Engineer: The target is a phage antirepressor protein: MTAEISKATFGMTPKEYKSFKGLEQENLRDHMNDLELIFSMLGERVSTEITRTEDAQGYARVENAARRGGRVAGNARKETEKELGRPVISKENYLSGPKRNKKVGYKRER

The starting nanobody, numbered sequentially along its chain, is: EVQLVESGGGLVQAGGSLRLSCAASGFTLSSYNVDWYRQAPGKQRVVVASIYRRGYTDYSNSVKGRFTISRDNAKNTVYLQMNSLKPEDTAVYYCAASTTFAWLPKDYDYWGQGTQVTVSS

Modelled complex:
Amino acid sequence: MTAEISKATFGMTPKEYKSFKGLEQENLRDHMNDLELIFSMLGERVSTEITRTEDAQGYARVENAARRGGRVAGNARKETEKELGRPVISKENYLSGPKRNKKVGYKRER
Amino acid sequence: EVQLVESGGGLVQAGGSLRLSCAASGFTLSSYNVDWYRQAPGKQRVVVASIYRRGYTDYSNSVKGRFTISRDNAKNTVYLQMNSLKPEDTAVYYCAASTTFAWLPKDYDYWGQGTQVTVSS
Repeated sequence: MTAEISKATFGMTPKEYKSFKGLEQENLRDHMNDLELIFSMLGERVSTEITRTEDAQGYARVENAARRGGRVAGNARKETEKELGRPVISKENYLSGPKRNKKVGYKRER
Repeated sequence: EVQLVESGGGLVQAGGSLRLSCAASGFTLSSYNVDWYRQAPGKQRVVVASIYRRGYTDYSNSVKGRFTISRDNAKNTVYLQMNSLKPEDTAVYYCAASTTFAWLPKDYDYWGQGTQVTVSS
């Protein structure tokens, strides 16, 4: 997830987010809960769709699309937090155990 | 006059316990999310525990199971009960309050001055 998408979605760059969770070299996605993952994917997907719809060329236009897609996800995250009364973003990481949320890929059967 | 004041720090042996207090004056703390941070020598402040307005709590992995954050609205105070203390818990402990969910030190409305906790081996 690019810094622009992450900053717009969660209010933090990936580096800040890793520091918040107490991570160094680890992959941030492996340490996200389900809602964190959902909003991350939403920001990435909307950014990609904006880039494709507008045929954005060059880093400046792609960066603008990333900010806009991340903002869509960030607004959804904030509305979710308002309803929950707590943040979506968690201080937890999974360094000490083997567990992560299993992805549902129910269908990733192969 | 608006302020947060931490108290309850001190010197304790490893395995011991301390209870920190974060008392607010000049505003109603129950309307705020309150976080405890700590800053070890030479390191940046890091969040260790949170209590939100609706009563939900969250902890960093380094303190989960050992520390408990709680709120007493009648005393306008938030507490951090620190059990099974380890030398690596040695730090200045700060409380911070915000009406929003905050992630970075700059996001808070109020900060306390800090209270020193020293855990000897």

Analyst: Every structure and binding outcome here comes from computed predictions rather than measurements.

Engineer: Would the binder edit W103F, in CDR3, likely compromise the hold on the target?

Analyst: Unlikely; the hold is predicted to tighten, and the edit is kept. Both rings rest against target M12, F20, P87 and I89, so the contacts don't explain the gain. Perhaps the smaller ring fits this hydrophobic patch more comfortably.

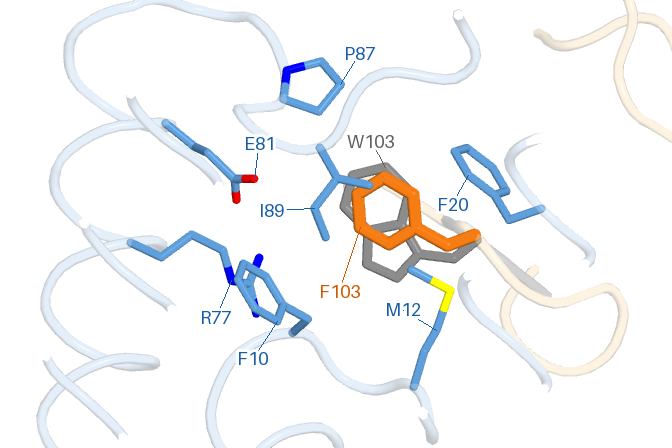
W103F, with the old side chain gray, the new one orange, and target residues including M12, F20, P87 and I89 blue. In every panel, a dashed line is a polar contact in that particular model; the description keeps to bonds found in a majority of the models.

Engineer: After L104E, next door, does binding go down?

Analyst: Yes, predicted binding falls sharply. Leucine lies against target M12 and E16, while the glutamate variant cannot be placed reliably. A negative charge beside target E16 is a plausible cause. Leucine stays.

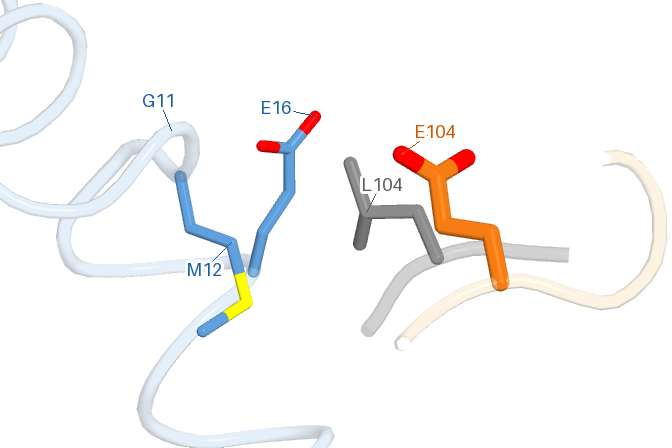
L104E beside target G11, M12 and E16.

Engineer: Should I expect Y52Q with Y59D, both in CDR2, to leave binding intact or change it?

Analyst: Expect a change for the worse, so neither is kept. Glutamine still meets target R86 and P87 but lacks the tyrosine's hydrogen bond to target K91. Binder position 59 only grazes the target either way, and binder Y56 loses touch with target G85. Either edit could be responsible.

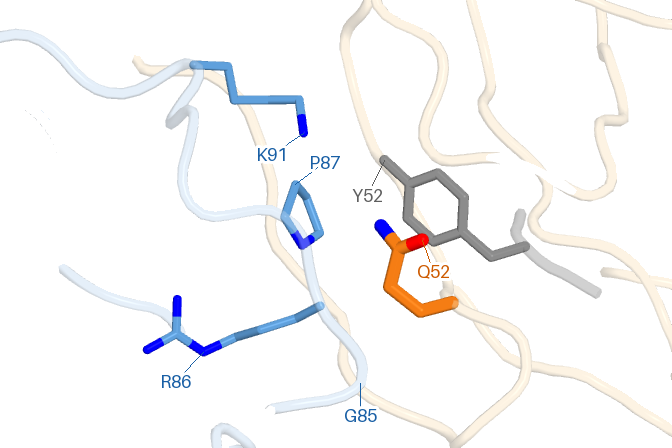
Y52Q near target R86, P87 and K91.

Engineer: Give a verdict on Y52L with the CDR3 edit F101I: tighter, looser or the same?

Analyst: Much looser, by prediction, and both are dropped. The original rings together cover target E81 and G85 to P87, with binder Y52 also bonding to target K91. The variant has no dependable placement, so I can only infer that branched side chains replace one or both flat surfaces poorly.

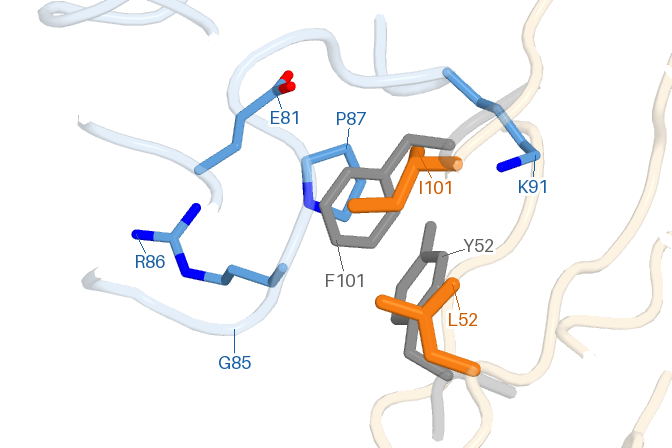
F101I and Y52L with target E81, G85, R86, P87 and K91.

Engineer: Does F101Y with F103Y strengthen the binder's hold?

Analyst: Yes, the modelled hold strengthens, making this the best design so far. Both rings keep their packing and add a hydroxyl. Binder Y101 gains a hydrogen bond to the backbone of target G85, while binder Y103 bonds to target E81 and the backbone of V88 and I89. Adding polar bonds without giving up packing probably helps, though this step cannot divide the credit.

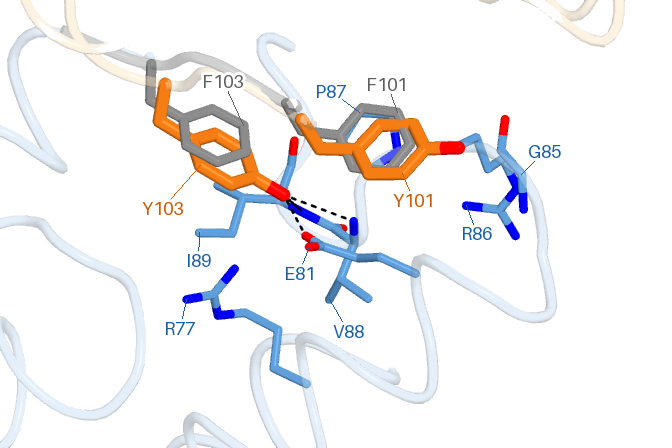
F101Y and F103Y among target E81, G85, P87, V88 and I89.

Engineer: Good or bad for binding: Y101H?

Analyst: Very bad, the prediction says, so tyrosine stays. Histidine still lies against target R86 and P87 but loses E81 and G85, including the backbone hydrogen bond. Its smaller, more polar ring seems unable to span this surface.

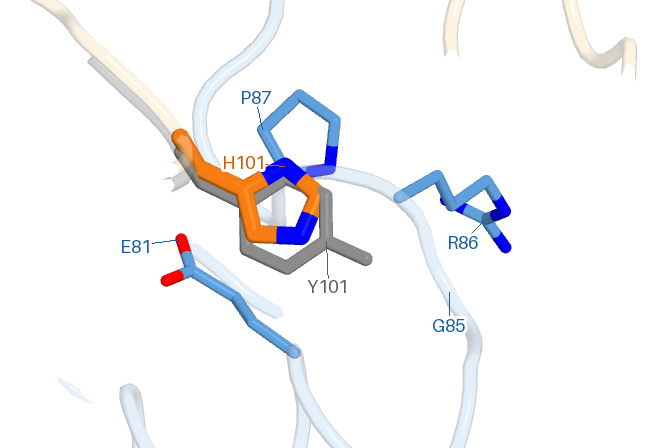
Y101H beside target E81, G85, R86 and P87.

Engineer: Would Y101W with L104Q likely compromise the hold?

Analyst: Yes, it is predicted to suffer badly, and neither edit is kept. There is no trustworthy bound arrangement to inspect. Tryptophan may be too bulky against target G85 to P87, or polar glutamine may suit target M12 less well than leucine does.

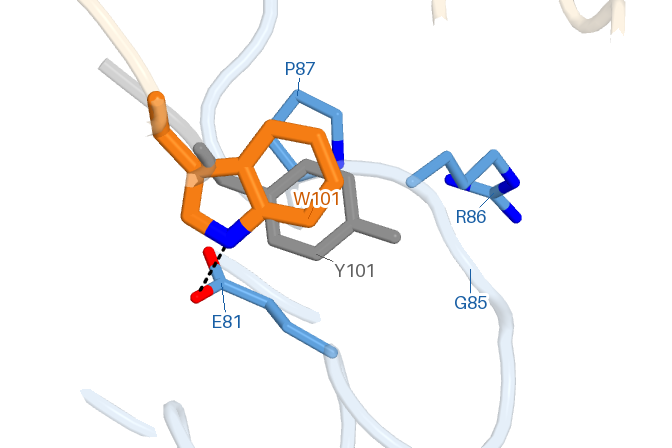
Y101W near target E81, G85, R86 and P87.

Engineer: With Y56D in CDR2 and Y103N, does binding drop?

Analyst: Yes, computed binding drops, so both are set aside. Asparagine reaches target M12 and F20 but loses E81, P87, V88 and I89, and the hydrogen bonds with them. Aspartate only brushes target R86, where tyrosine packed, and binder R54 loses its bond to the backbone of target E83. Either shortened side chain could contribute.

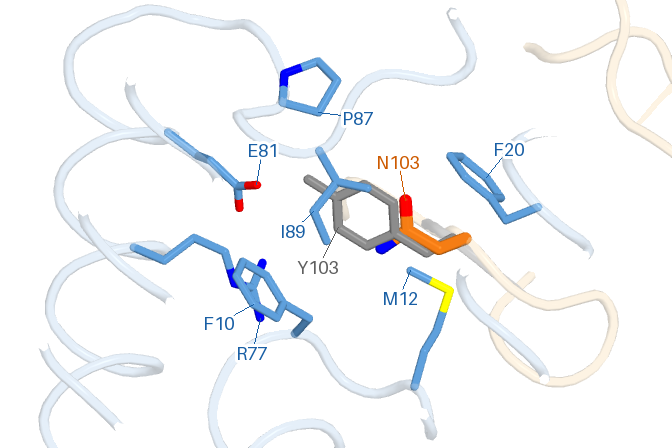
Y103N with target M12, F20, E81, P87 and I89.

Engineer: Should I expect Y101Q to leave binding intact or change it?

Analyst: Expect it to become much worse; tyrosine remains. Glutamine touches target E81 and P87 but gives up G85 and R86, and binder N61 comes away from target E92. A flexible polar chain apparently cannot stand in for the ring.

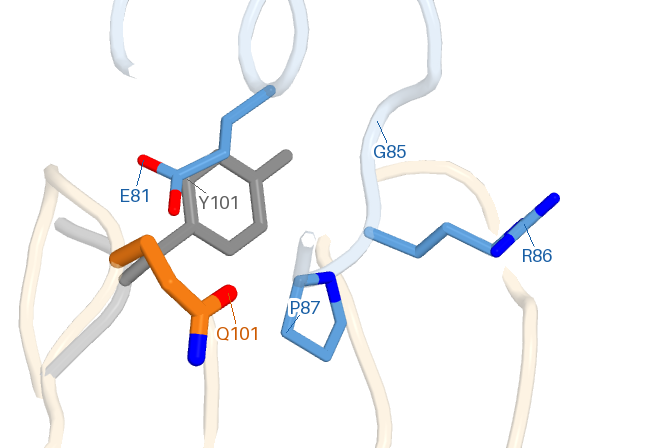
Y101Q beside target E81, G85, R86 and P87.

Engineer: Your verdict on Y56Q with L104I: tighter, looser or the same?

Analyst: About the same in the prediction, so the best design so far stands. Glutamine preserves the contact with target R86, and isoleucine those with target M12 and E16, which may explain the tolerance. Binder D58 loses its salt bridge to target K91 without an evident net cost.

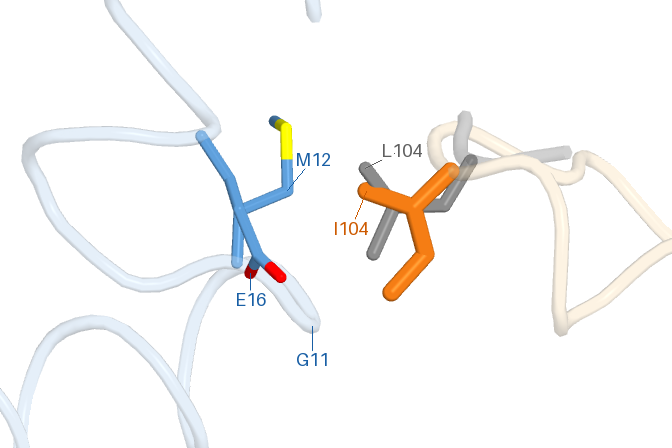
L104I near target G11, M12 and E16.

Engineer: Does R54I in CDR2, together with Y101S, strengthen the hold?

Analyst: No, predicted binding gets far weaker, and both are dropped. Isoleucine stays against target G85 but cannot make arginine's hydrogen bond to the backbone of target E83. Serine bonds to target E81 and touches P87, yet loses G85 and R86. That resembles the earlier losses at binder position 101, although R54I may share the blame.

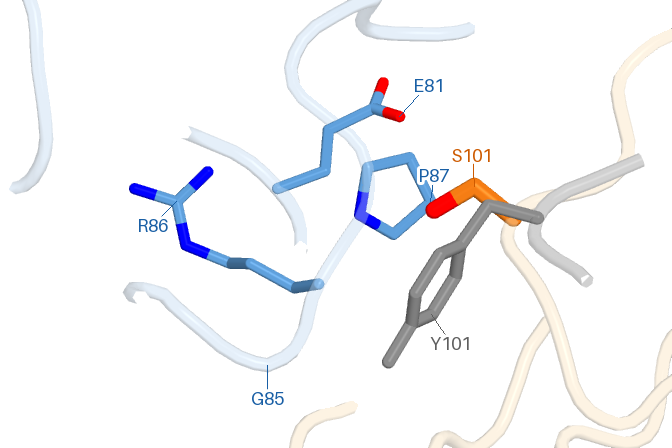
Y101S with target E81, G85, R86 and P87.

Engineer: Good or bad for binding: R54I with Y103F?

Analyst: Very bad, as modelled, so neither carries forward. Phenylalanine keeps the hydrophobic contacts but, lacking the hydroxyl, loses the bonds to target E81, V88 and I89. Isoleucine again loses the bond to target E83, and binder Y52 parts from target R86. This suggests the hydroxyl matters, without isolating it.

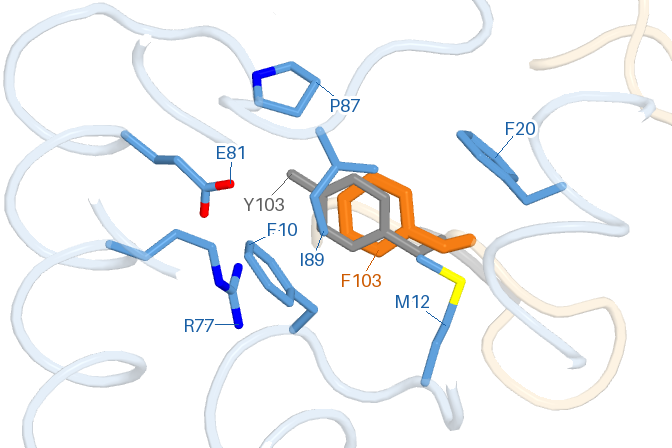
Y103F among target M12, F20, E81, P87 and I89.

Engineer: Would Y103L alone likely compromise the hold?

Analyst: Yes, a large loss is predicted, and tyrosine stays. Leucine meets target M12, F20 and I89 but loses E81, P87 and the hydrogen bonds. Binder Y52 and N61 also lose their packing against target R86 and E92, respectively. Hydrophobicity alone seems insufficient here.

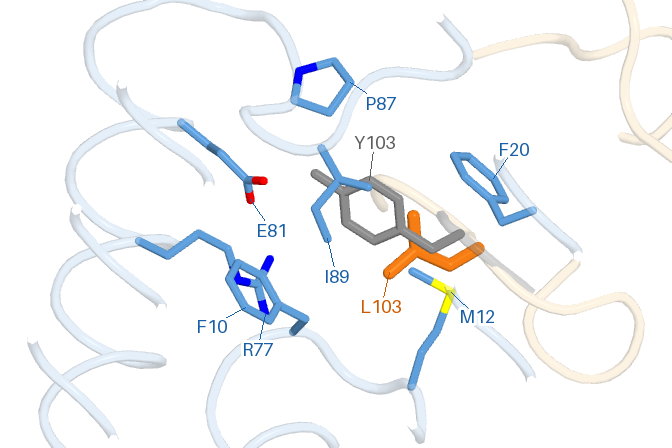
Y103L near target M12, F20, E81, P87 and I89.

Engineer: After Y59W, does binding go down?

Analyst: No, predicted binding goes up instead, and this becomes the best design so far. Either ring only skims target K91 and E92, so direct contacts don't explain it. Binder D58 no longer sits close to the similarly charged target E92, so eased repulsion is one possibility.

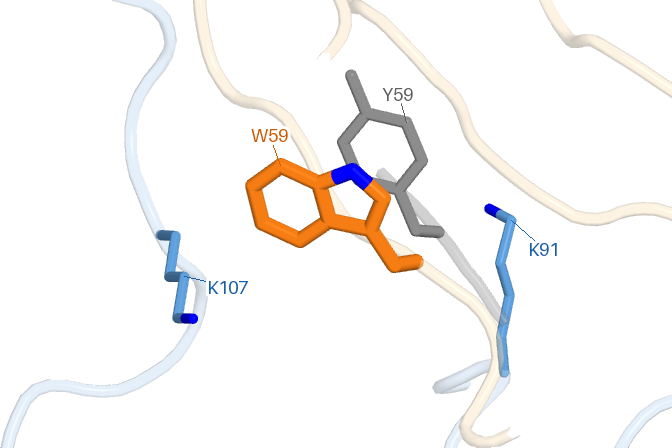
Y59W with target K91 and K107.

Engineer: Should I expect R54T to leave binding intact or change it?

Analyst: Expect it to stay about intact; the edit is not adopted. Arginine hydrogen-bonds to the backbone of target K82 and E83, near a helix end. Threonine keeps the packing against target G85 and bonds to that backbone instead, which may compensate.

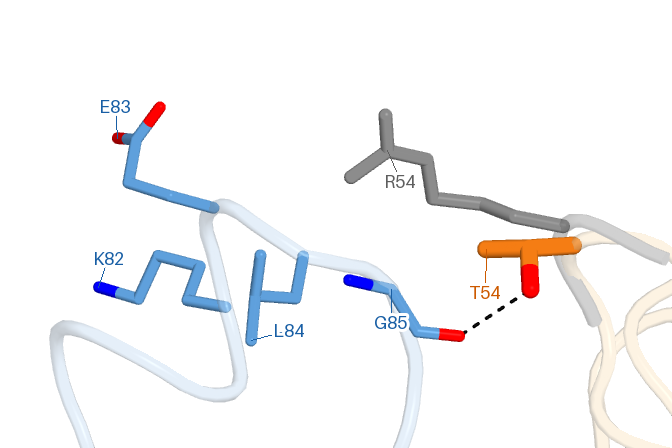
R54T beside target K82, E83, L84 and G85.

Engineer: And the verdict on R54W: tighter, looser or the same?

Analyst: Looser, according to the prediction, so arginine stays. Tryptophan rests against target G85 but loses the backbone bonds to target K82 and E83. It forms no polar contact in exchange, which may be the problem.

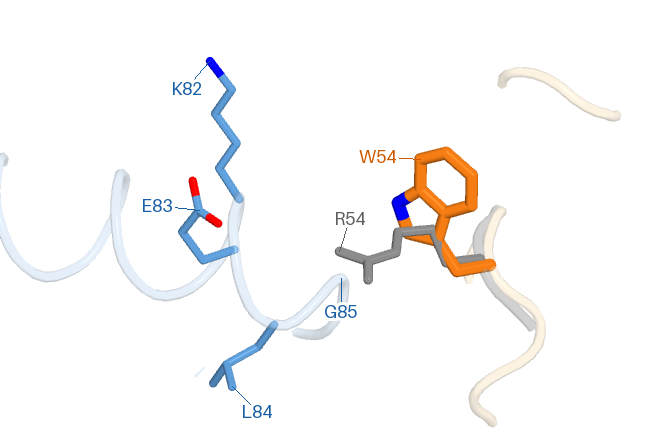
R54W near target K82, E83, L84 and G85.

Engineer: Does R54D strengthen the hold?

Analyst: No, computed binding stays roughly where it was, and arginine is retained. Aspartate trades arginine's contacts for a salt bridge with target R86. Hydrogen bonds from binder Y52 to target K91 and from binder Y101 to the backbone of target R86 also disappear. The new charge pair may offset those losses.

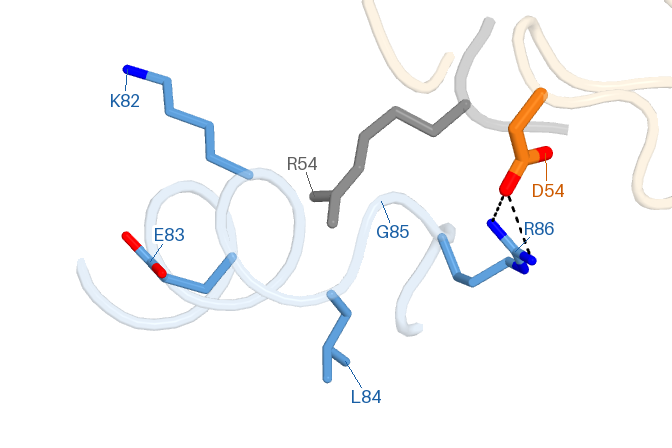
R54D with target K82, E83, G85 and R86.

Engineer: Which design is best overall?

Analyst: The one carrying Y59W, F101Y and W103Y relative to the start. It is predicted to bind far better than the starting nanobody, with moderate confidence in the modelled interface. Its sequence is: EVQLVESGGGLVQAGGSLRLSCAASGFTLSSYNVDWYRQAPGKQRVVVASIYRRGYTDWSNSVKGRFTISRDNAKNTVYLQMNSLKPEDTAVYYCAASTTYAYLPKDYDYWGQGTQVTVSS

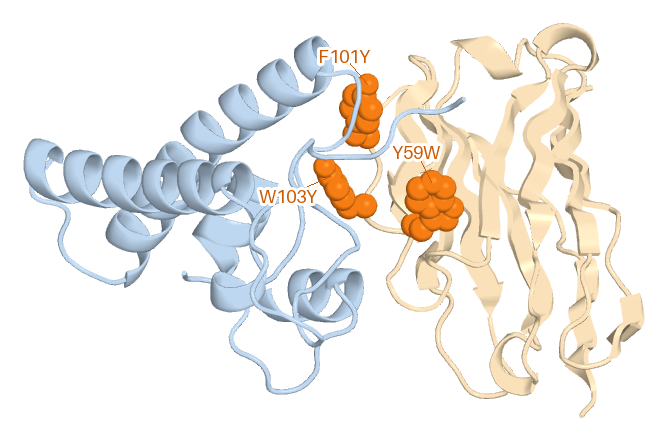
The whole final complex, with the target pale blue, the binder pale orange, and the side chains from Y59W, F101Y and W103Y as orange spheres.

Engineer: What does this target want from a binder?

Analyst: The predictions favor tyrosines at binder positions 101 and 103, combining ring packing with hydrogen bonds to the target's G85 to I89 loop. Binder Y103 also covers target M12 and F20 and bonds to E81. Binder position 104 suits leucine, with isoleucine tolerated in a paired edit.

In the binder's CDR2, they favor tryptophan at 59 and a side chain at 54 that finds a polar partner, whatever its charge. Binder Y52 is worth retaining, though it is never edited alone, while position 56 appears to accept glutamine. Binder V47, S50, D58, N61 and K64 contact target K91 to N93, but no step tests them.

The predictions argue against histidine or glutamine at binder position 101, leucine at 103, glutamate at 104 and tryptophan at 54.